Biochemist: The target is the sugar fermentation stimulation protein homolog from Candidatus Marinimicrobia: MRIPGPLIPAEFILRPNRFLAKVRIDGKMVWAHVPDPGRLKELLIPGARVLVQAKNGEKRKTKFALVMVYKGEELVSINTLLPNRFVRFCLDNRQIPELANWTVIKPEFLVGHSRFDFLLGKGRQQMLLEVKSVTLVEDRIAKFPDAVTARGLRHIQHLSEMRQTGYATTVLFIVQRSDADRFQPHWSRDPAFAQALALAQTEGLQILVYSAQITPECMTLQNRLVVDLNSEEWLPV

The starting nanobody, numbered sequentially along the chain, is: DVQLQESGGGLVQAGGSLRLSCAASGSVSDLDLMGWWRQAPGKEREFVARIDRDGFILLADSVKGRFTISIDSAENTLALQMNRLKPEDTAVYYCFAVRRSLYWGQGTQVTVSS

Folding the sequences together gives this model.
Amino acid sequence: MRIPGPLIPAEFILRPNRFLAKVRIDGKMVWAHVPDPGRLKELLIPGARVLVQAKNGEKRKTKFALVMVYKGEELVSINTLLPNRFVRFCLDNRQIPELANWTVIKPEFLVGHSRFDFLLGKGRQQMLLEVKSVTLVEDRIAKFPDAVTARGLRHIQHLSEMRQTGYATTVLFIVQRSDADRFQPHWSRDPAFAQALALAQTEGLQILVYSAQITPECMTLQNRLVVDLNSEEWLPV
Amino acid sequence: DVQLQESGGGLVQAGGSLRLSCAASGSVSDLDLMGWWRQAPGKEREFVARIDRDGFILLADSVKGRFTISIDSAENTLALQMNRLKPEDTAVYYCFAVRRSLYWGQGTQVTVSS
């Protein structure tokens, strides 16, 4: 999938709050909007190489959005709008094997008190599909969430509830970087989400995790990751 | 809250017909979807049918061509018309509805004799 450009190289200086970053472009200090609500502490380190996107609108206080970060040679997208567009592209091109026989009926499907990212169809069968963005990777393990997610918890619980009404249900995690080979819910950071995800799987929720390769121009589906729902109590400190 | 009351259950011979109704305490036009589950003795609950706000109908394969689901907005009820009944259709039938949350009725017994 092509990523809209142009993207401008910059240096990350500081992040005074979750919405703003100060960056240096050609020696000038400017403000950029940070679209990802995550902590991003392993990515947004002073001196980090970043890519910003110029924003249209003369009335905007921030002319730029911080959309990509280099971690070494690895390029990570922090643009929260890309995963849904990317999944739509992958569905339309049948690139996700587990979903290849499903077609998009409706994006942003409202049922009950949740808006799910996609309603899919296969004959008379219907599936609710929720997409989650993942940017946190530690020791080649992609982890979600980076910050406690009450909304993400409610979405998982509602998928389980709607399954009781005859929907198939899937949560698809898109890891916006290529340096992971496993996925875990972040047990220590959000145990409520992790428990809900594990329970939902036992009730029939399909859990899919794919990494994506990111370049400044392109987002490409990479590998399916191994999903590990075991408690982190077994992991060395 | 949505309260649901099923009616129309009973005993019927194989090949016969039965019509179930589900009355809702709120307007059925405010619901995202309504439907039916059933549970036979010693078996897991089985999805039977649902109808959504746009009139899209989903039927389980086991009842396809025999059962019809409809909403009567004037009576504020959900109906399940069950034709060519089989002994395997013997179960407690539960109405369900979704507005913000999922709501269940108490169930009505359907018994199909051979």
């Amino acid at each position: 999938m092509r990523i809209p450009g142009p993207l401008i190289p910059a240096e990350f200086i500081l992040r005074p709050n979750r919405f703003l970053a100060k960056v240096r472009i050609d020696g000038k200090m400017v403000w950029a909007h940070v679209p990802d609500p995550g902590r991003l502490k392993e990515l947004l380190i002073p001196g980090a190489r970043v890519l910003v996107q110029a924003k249209n609108g003369e009335k905007r206080k921030t002319k730029f959005a911080l959309v990509m970060v280099y971690k070494g040679e690895e390029l990570v997208s922090i643009n929260t709008l890309l995963p849904n567009r990317f999944v739509r592209f992958c569905l339309d091109n049948r690139q996700i094997p587990e979903l290849a026989n499903w077609t998009v009926i409706k994006p942003e499907f409202l049922v009950g008190h949740s808006r799910f990212d996609f309603l899919l169809g296969k004959g008379r069968q219907q599936m609710l599909l929720e997409v989650k963005s993942v940017t946190l990777v530690e020791d080649r393990i992609a982890k979600f969430p980076d910050a406690v997610t009450a909304r993400g918890l409610r979405h998982i619980q509602h998928l389980s509830e709607m399954r009781q009404t005859g929907y198939a249900t899937t949560v698809l995690f898109i890891v916006q970087r290529s340096d992971a080979d496993r996925f875990q819910p972040h047990w220590s950071r959000d145990p409520a989400f992790a428990q809900a995800l594990a329970l939902a799987q036992t009730e029939g929720l399909q859990i899919l995790v794919y990494s994506a390769q990111i370049t400044p121009e392109c987002m490409t589906l990479q590998n399916r990751l191994v999903v590990d729902l075991n408690s982190e109590e077994w992991l060395p400190v | 809250d949505v309260q649901l009351q099923e009616s129309g259950g009973g005993l019927v011979q194989a090949g016969g017909s039965l019509r179930l109704s589900c009355a809702a305490s709120g307007s059925v036009s405010d619901l995202d979807l309504m439907g039916w589950w059933r549970q036979a003795p010693g078996k897991e609950r089985e999805f039977v049918a649902r109808i959504d706000r746009d009139g899209f109908i989903l039927l389980a394969d086991s009842v396809k061509g025999r059962f019809t689901i409809s909403i009567d907005s004037a009576e504020n009820t959900l109906a399940l018309q069950m034709n060519r009944l089989k002994p395997e259709d013997t179960a407690v039938y539960y109405c369900f509805a979704v507005r913000r949350s999922l709501y269940w009725g108490q169930g009505t017994q359907v018994t199909v004799s051979s």

Structural biologist: All the structures and binding outcomes we discuss are computed, and none is measured.

Biochemist: What do you predict the binder edit F96→N does to target engagement?

Structural biologist: Probably much weaker engagement. F96, in CDR3, rests against T165 on a target helix, and with asparagine the model finds no reliable binding arrangement. A small polar amide presumably cannot replace the broad nonpolar surface of the ring. F96 stays.

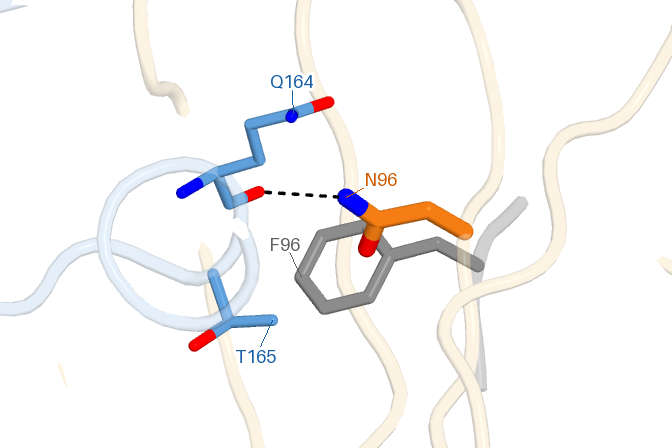
F96→N near target Q164 and T165, with the old side chain in gray, the new one in orange and target residues in blue. Each close-up shows one of several predicted models, with close polar atoms joined by dashes; the discussion ignores those that don't recur across predictions.

Biochemist: Does L33→F improve on the starting design?

Structural biologist: Yes, a predicted improvement. In CDR1, L33 lies against target T165 and Y167; phenylalanine keeps both and also reaches M162. The larger ring seems to cover this patch more fully. Meanwhile, the binder's V98 loses target M162, its R100 loses target H113, and its L102 loses a backbone hydrogen bond to target E161. Even so, this becomes the best design so far, and F33 carries forward.

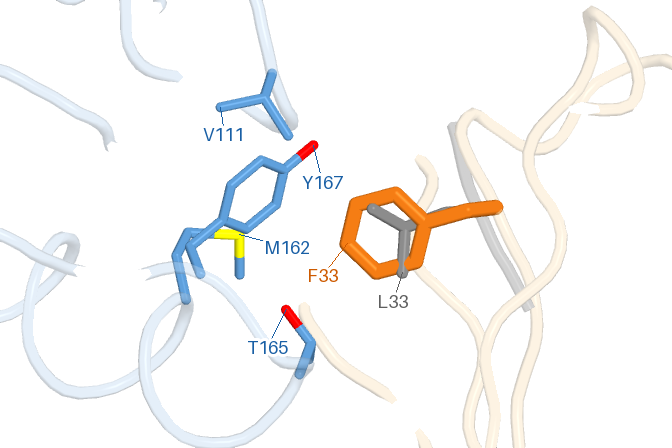
L33→F with target V111, M162, T165 and Y167.

Biochemist: If L102→R is the only difference from the best design so far, does binding remain the same?

Structural biologist: No, it is predicted to fall sharply. L102, in CDR3, only grazes target E161 and T165. Arginine might seem a natural partner for that glutamate, but the mutant has no dependable modelled placement, so there is no evidence of a salt bridge. Leucine's light contacts don't explain so large a loss. L102 stays.

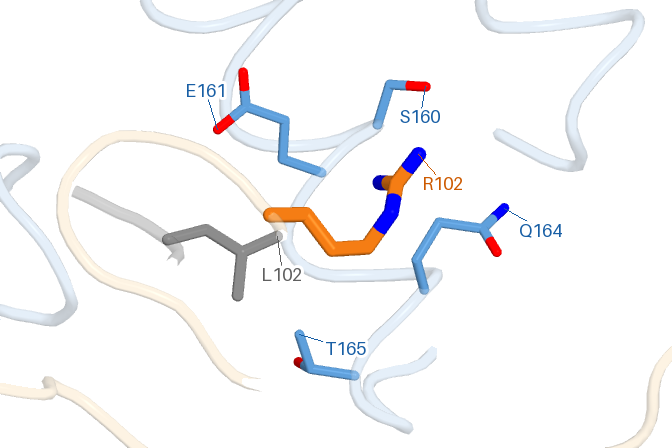
L102→R with target S160, E161, Q164 and T165.

Biochemist: After L58→Y, does the binder attach better than before?

Structural biologist: No, it is expected to attach far less well. L58, in CDR2, sits against G166 in a target loop, and with tyrosine the model cannot settle on a complex. Glycine has no side chain, so a neighbor can come close to its backbone, and a bulky ring may not suit that approach. We keep L58.

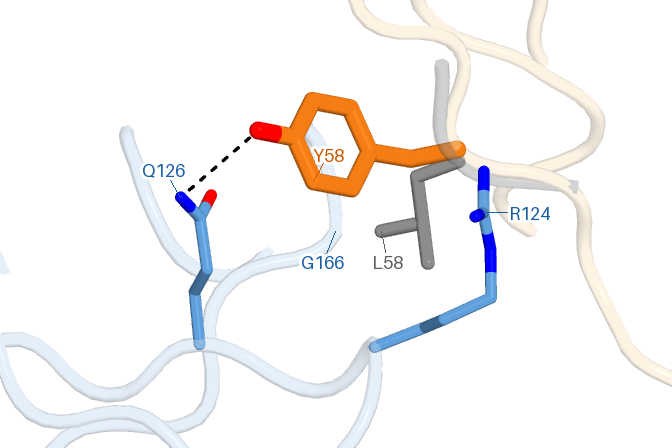
L58→Y with target R124, Q126 and G166.

Biochemist: Does binding get worse or better with F33→Y?

Structural biologist: Much worse, according to the prediction. The binder's F33 touches target M162, T165 and Y167, whereas the tyrosine mutant cannot be positioned with any certainty. The only addition is a hydroxyl, which may lack room or be buried without a hydrogen-bonding partner. Phenylalanine remains.

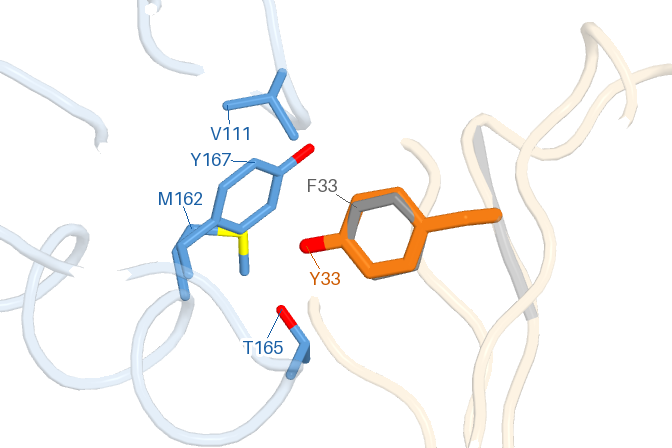
F33→Y, with the mutant laid onto the earlier design's pose, beside target V111, M162, T165 and Y167.

Biochemist: In the model, does L102→I tighten or loosen the complex?

Structural biologist: It loosens the modelled complex greatly. Where leucine brushes target E161 and T165, isoleucine presses against both and against M162. But the binder's F33 loses its contact with M162, and the binder's R50 stops leaning on T165. Isoleucine branches nearer the backbone, so it may win its own contacts by unsettling more useful ones. The edit is dropped.

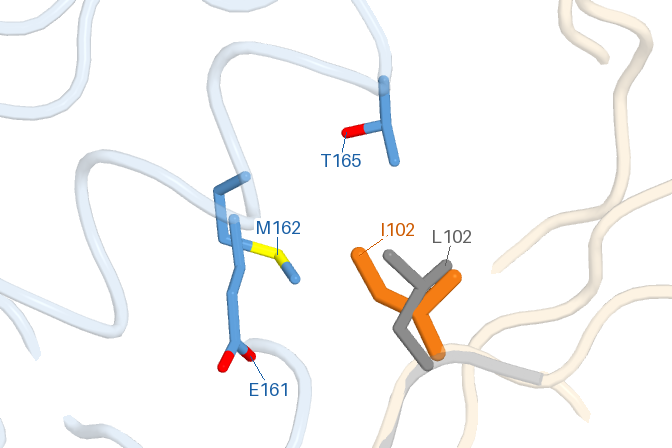
L102→I with target E161, M162 and T165.

Biochemist: What is the predicted consequence of S101→H for engagement?

Structural biologist: Probably no real change. S101, in CDR3, has no consistent contact with the target, and histidine only skims H113 in a target loop. Such a glancing encounter at the edge of the interface apparently adds little. The best design so far keeps its serine.

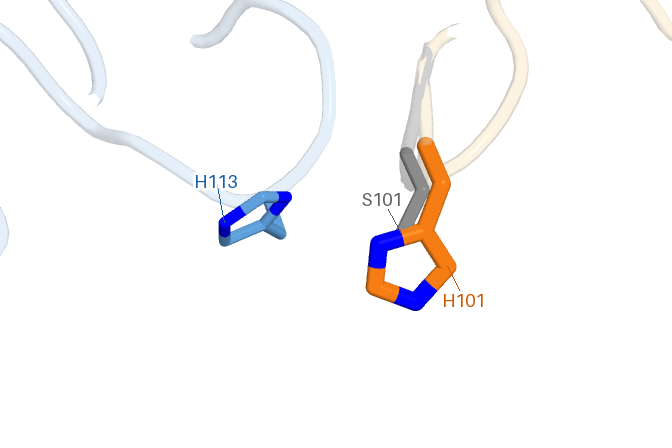
S101→H with target H113.

Biochemist: Is the F33→E mutant an improvement in binding?

Structural biologist: No, a large predicted regression. The ring that covers target M162, T165 and Y167 is gone, and no trustworthy complex emerges. Glutamate offers less nonpolar surface, and its charge is costly to take out of water. Together with the tyrosine result, this suggests the patch prefers a side chain with no polar tip. F33 is retained.

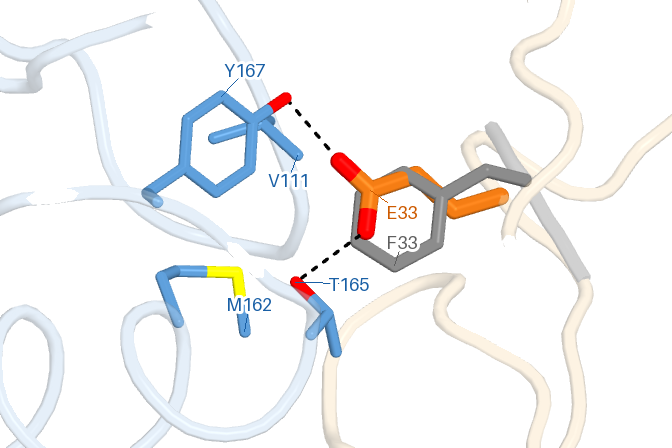
F33→E with target V111, M162, T165 and Y167.

Biochemist: With D32→I as the only change, does binding stay the same?

Structural biologist: No, computed binding drops steeply. D32, in CDR1, hydrogen-bonds to the backbone of G112 in a target loop. Isoleucine's side chain cannot form hydrogen bonds, and the model leaves this mutant's placement unresolved. I infer that the exposed target backbone needs a polar partner here. The edit is set aside.

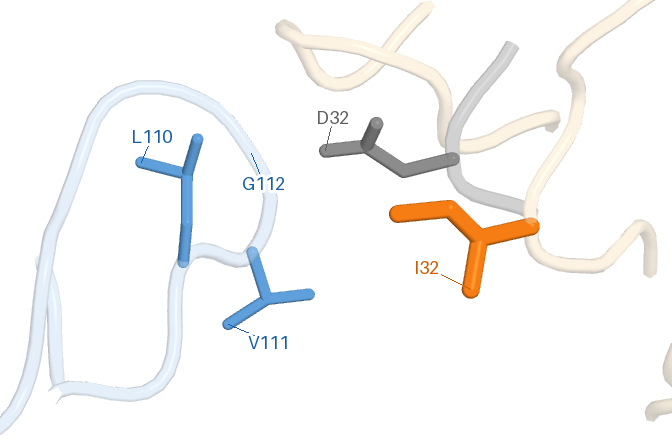
D32→I with target L110, V111 and G112.

Biochemist: Does the binder attach better after I57→F?

Structural biologist: Yes, it is predicted to attach better. I57, in CDR2, has no lasting target contact, but phenylalanine lies against R124 in a target loop, and its backbone hydrogen-bonds to that residue. An aromatic face suits both arginine's long chain and its flat, charged end, which may explain the gain. The binder's L58 also picks up target R124 and its L102 settles against target E161, while its R50 loses packing against target T165. F57 joins F33 in the best design so far.

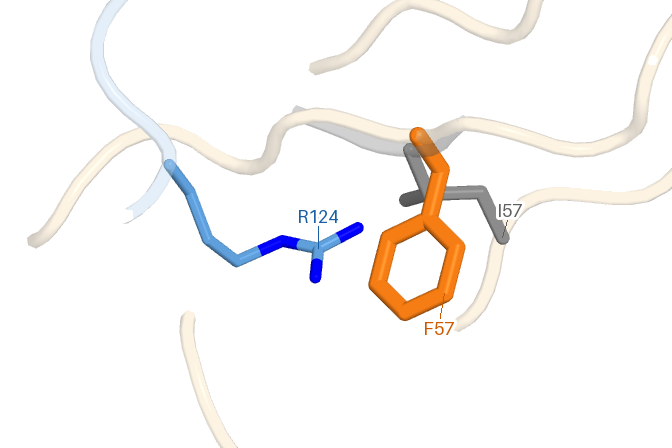
I57→F with target R124.

Biochemist: Is binding worse or better with R50→K?

Structural biologist: Most likely neither, in the model. R50, in CDR2, hydrogen-bonds to target Q126 and the backbone of T165, and rests against Y167. Lysine keeps the backbone bond and gives up Q126 and Y167, while both it and the binder's L102 gain packing against T165. The trade appears even, and the shared bond to T165 may be what matters most. We continue with R50.

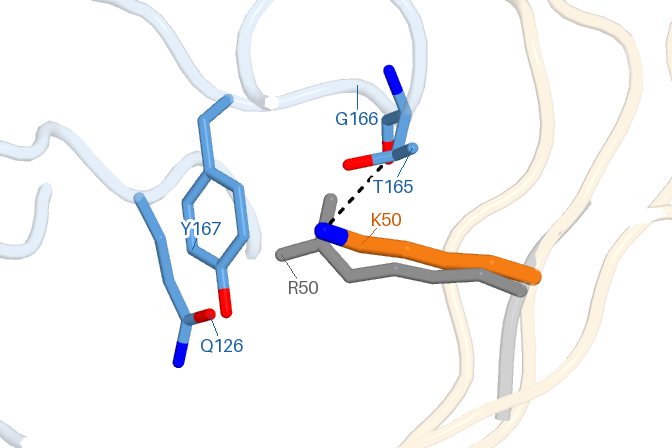
R50→K with target Q126, T165, G166 and Y167.

Biochemist: Does F33→L tighten or loosen the computed complex?

Structural biologist: It loosens it, as modelled. In the best design so far, F33 touches target V111, T165 and Y167. Going back to leucine preserves T165 and Y167 but loses V111, and the new contacts from the binder's L102 to target Q164 and T165 evidently don't compensate. Leucine does less harm than tyrosine or glutamate, but the ring's longer nonpolar reach again seems useful. F33 stays.

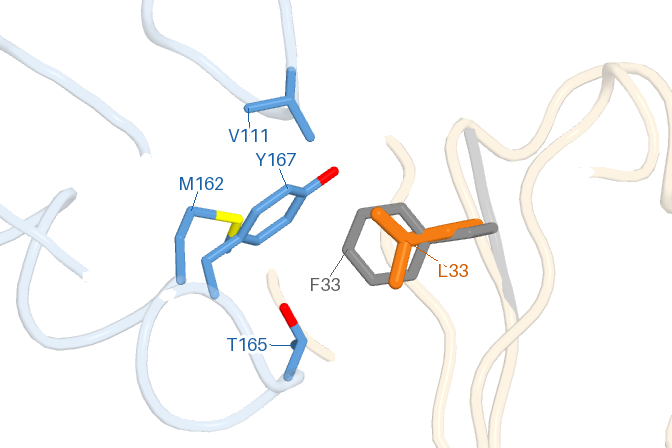
F33→L with target V111, M162, T165 and Y167.

Biochemist: What do you expect F96→P to do to engagement?

Structural biologist: Probably far weaker engagement. The binder's phenylalanine contact with target T165 is removed, and the prediction gives no credible bound arrangement. Proline is nonpolar but short, and it also restricts the backbone and lacks an amide hydrogen, so it could disturb the base of CDR3. Phenylalanine is kept.

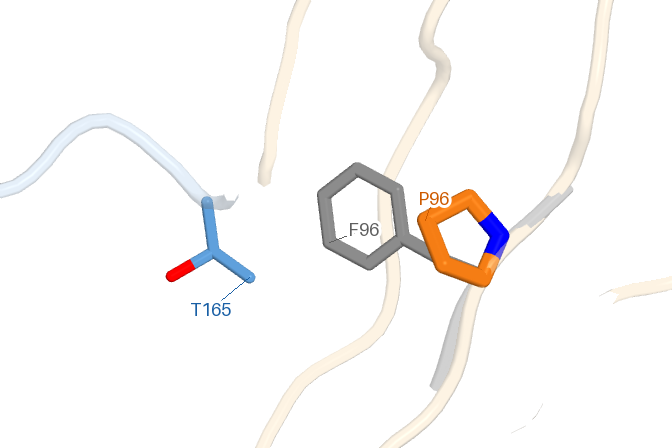
F96→P, with the mutant laid onto the earlier design's pose, beside target T165.

Biochemist: Does L58→F represent an improvement?

Structural biologist: No, a severe computed regression. The binder's L58 now meets target R124 and G166; phenylalanine keeps both and adds Q125, so the contacts alone don't explain the loss. Since tyrosine also fares badly without any polar group being needed to repeat the result, ring size or shape is a plausible cause. What helps at neighboring position 57 doesn't transfer, and L58 remains.

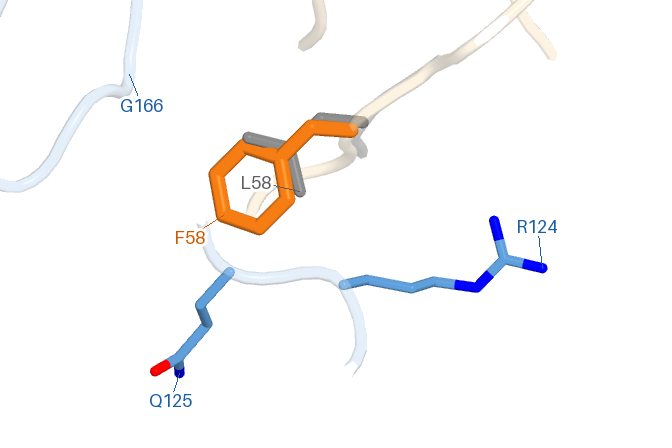
L58→F with target R124, Q125 and G166.

Biochemist: If D32→Q is the only difference, does binding remain the same?

Structural biologist: No, it is predicted to increase. Glutamine preserves aspartate's hydrogen bond to the backbone of target G112 and adds contact with target V111. Its extra methylene offers nonpolar surface, while its amide still supplies the polar end that isoleucine lacks. Removing the negative charge may also contribute. The best design so far now carries Q32, F33 and F57.

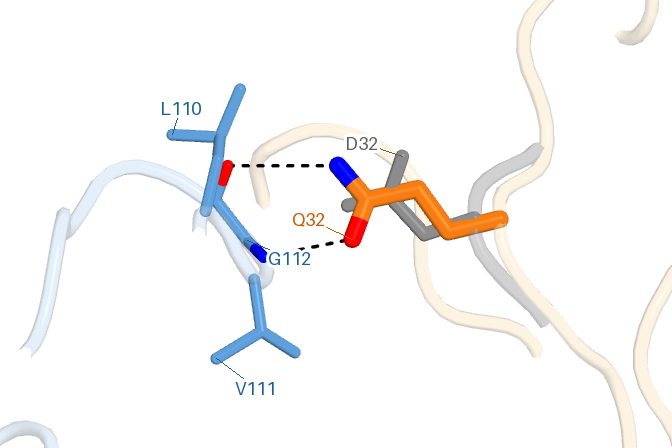
D32→Q with target L110, V111 and G112.

Biochemist: After F96→H, does the binder attach better?

Structural biologist: No, the model has it attaching much less well. Histidine keeps a flat ring where the binder's F96 meets target T165, yet the mutant has no convincing docked structure. That ring is smaller and more polar. Taken with asparagine and proline, this suggests the position needs both size and nonpolar character. F96 is unchanged.

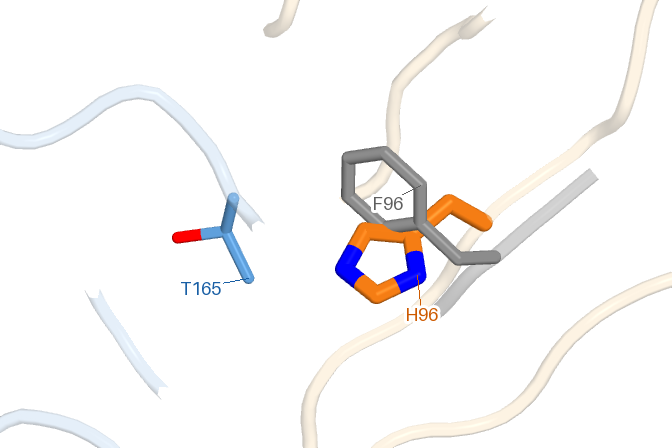
F96→H with target T165.

Biochemist: Does L58→E make binding worse or better?

Structural biologist: Far worse, by prediction. The binder's leucine fits against target R124 and G166, whereas glutamate makes only faint contact with R124, Q125, Q126 and G166. No salt bridge appears, despite the nearby arginine. Considering the aromatic mutants too, this spot seems to favor a compact nonpolar side chain. We keep leucine.

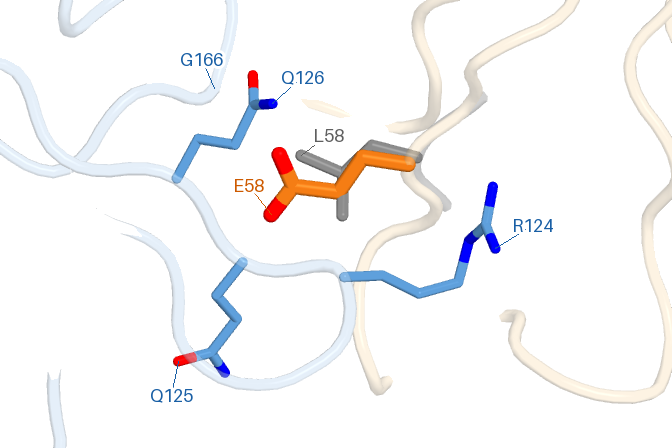
L58→E with target R124, Q125, Q126 and G166.

Biochemist: Which design comes out best overall?

Structural biologist: The one combining D32→Q, L33→F and I57→F. It is predicted to bind far better than the starting nanobody, and its interface is modelled with confidence. Its sequence is: DVQLQESGGGLVQAGGSLRLSCAASGSVSDLQFMGWWRQAPGKEREFVARIDRDGFFLLADSVKGRFTISIDSAENTLALQMNRLKPEDTAVYYCFAVRRSLYWGQGTQVTVSS

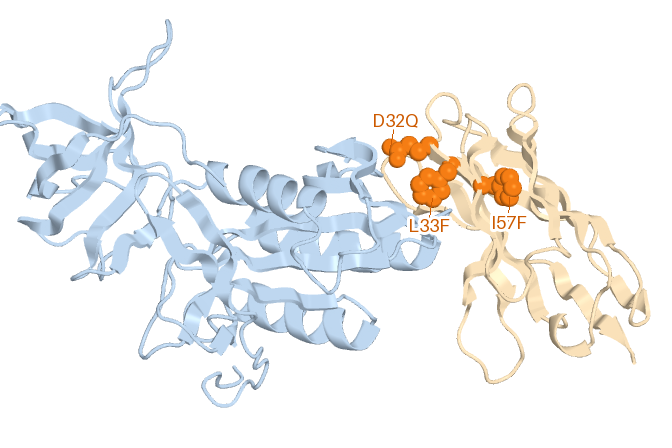
The whole final complex, with the target in pale blue, the binder in pale orange and side chains that differ from the start as orange spheres.

Biochemist: So what does this target want from a binder?

Structural biologist: The predictions favor nonpolar cover around target T165, where a helix gives way to the G166 and Y167 loop. Phenylalanine is preferred at binder positions 33 and 96, with F33 also reaching target V111. At 50, arginine or lysine can hydrogen-bond to the T165 backbone. The binder's framework takes part too: F47 lies against target T165 and G166, and W37 and R45 hydrogen-bond to target Q164, though no mutant tests these.

On one flank, the predictions favor binder Q32, whose polar end can meet the target G112 backbone while the side chain touches V111. On the other, they favor an aromatic ring at binder position 57 against target R124, with leucine at 58 beside R124 and G166. Leucine is also preferred at binder position 102, next to target E161, while 101 accepts serine or histidine.

The modelled outcomes argue against polar or charged groups at binder position 33, smaller or more polar residues at 96, rings or glutamate at 58, isoleucine at 32, and isoleucine or arginine at 102. Neither an extra contact nor a nearby opposite charge is enough to expect tighter binding.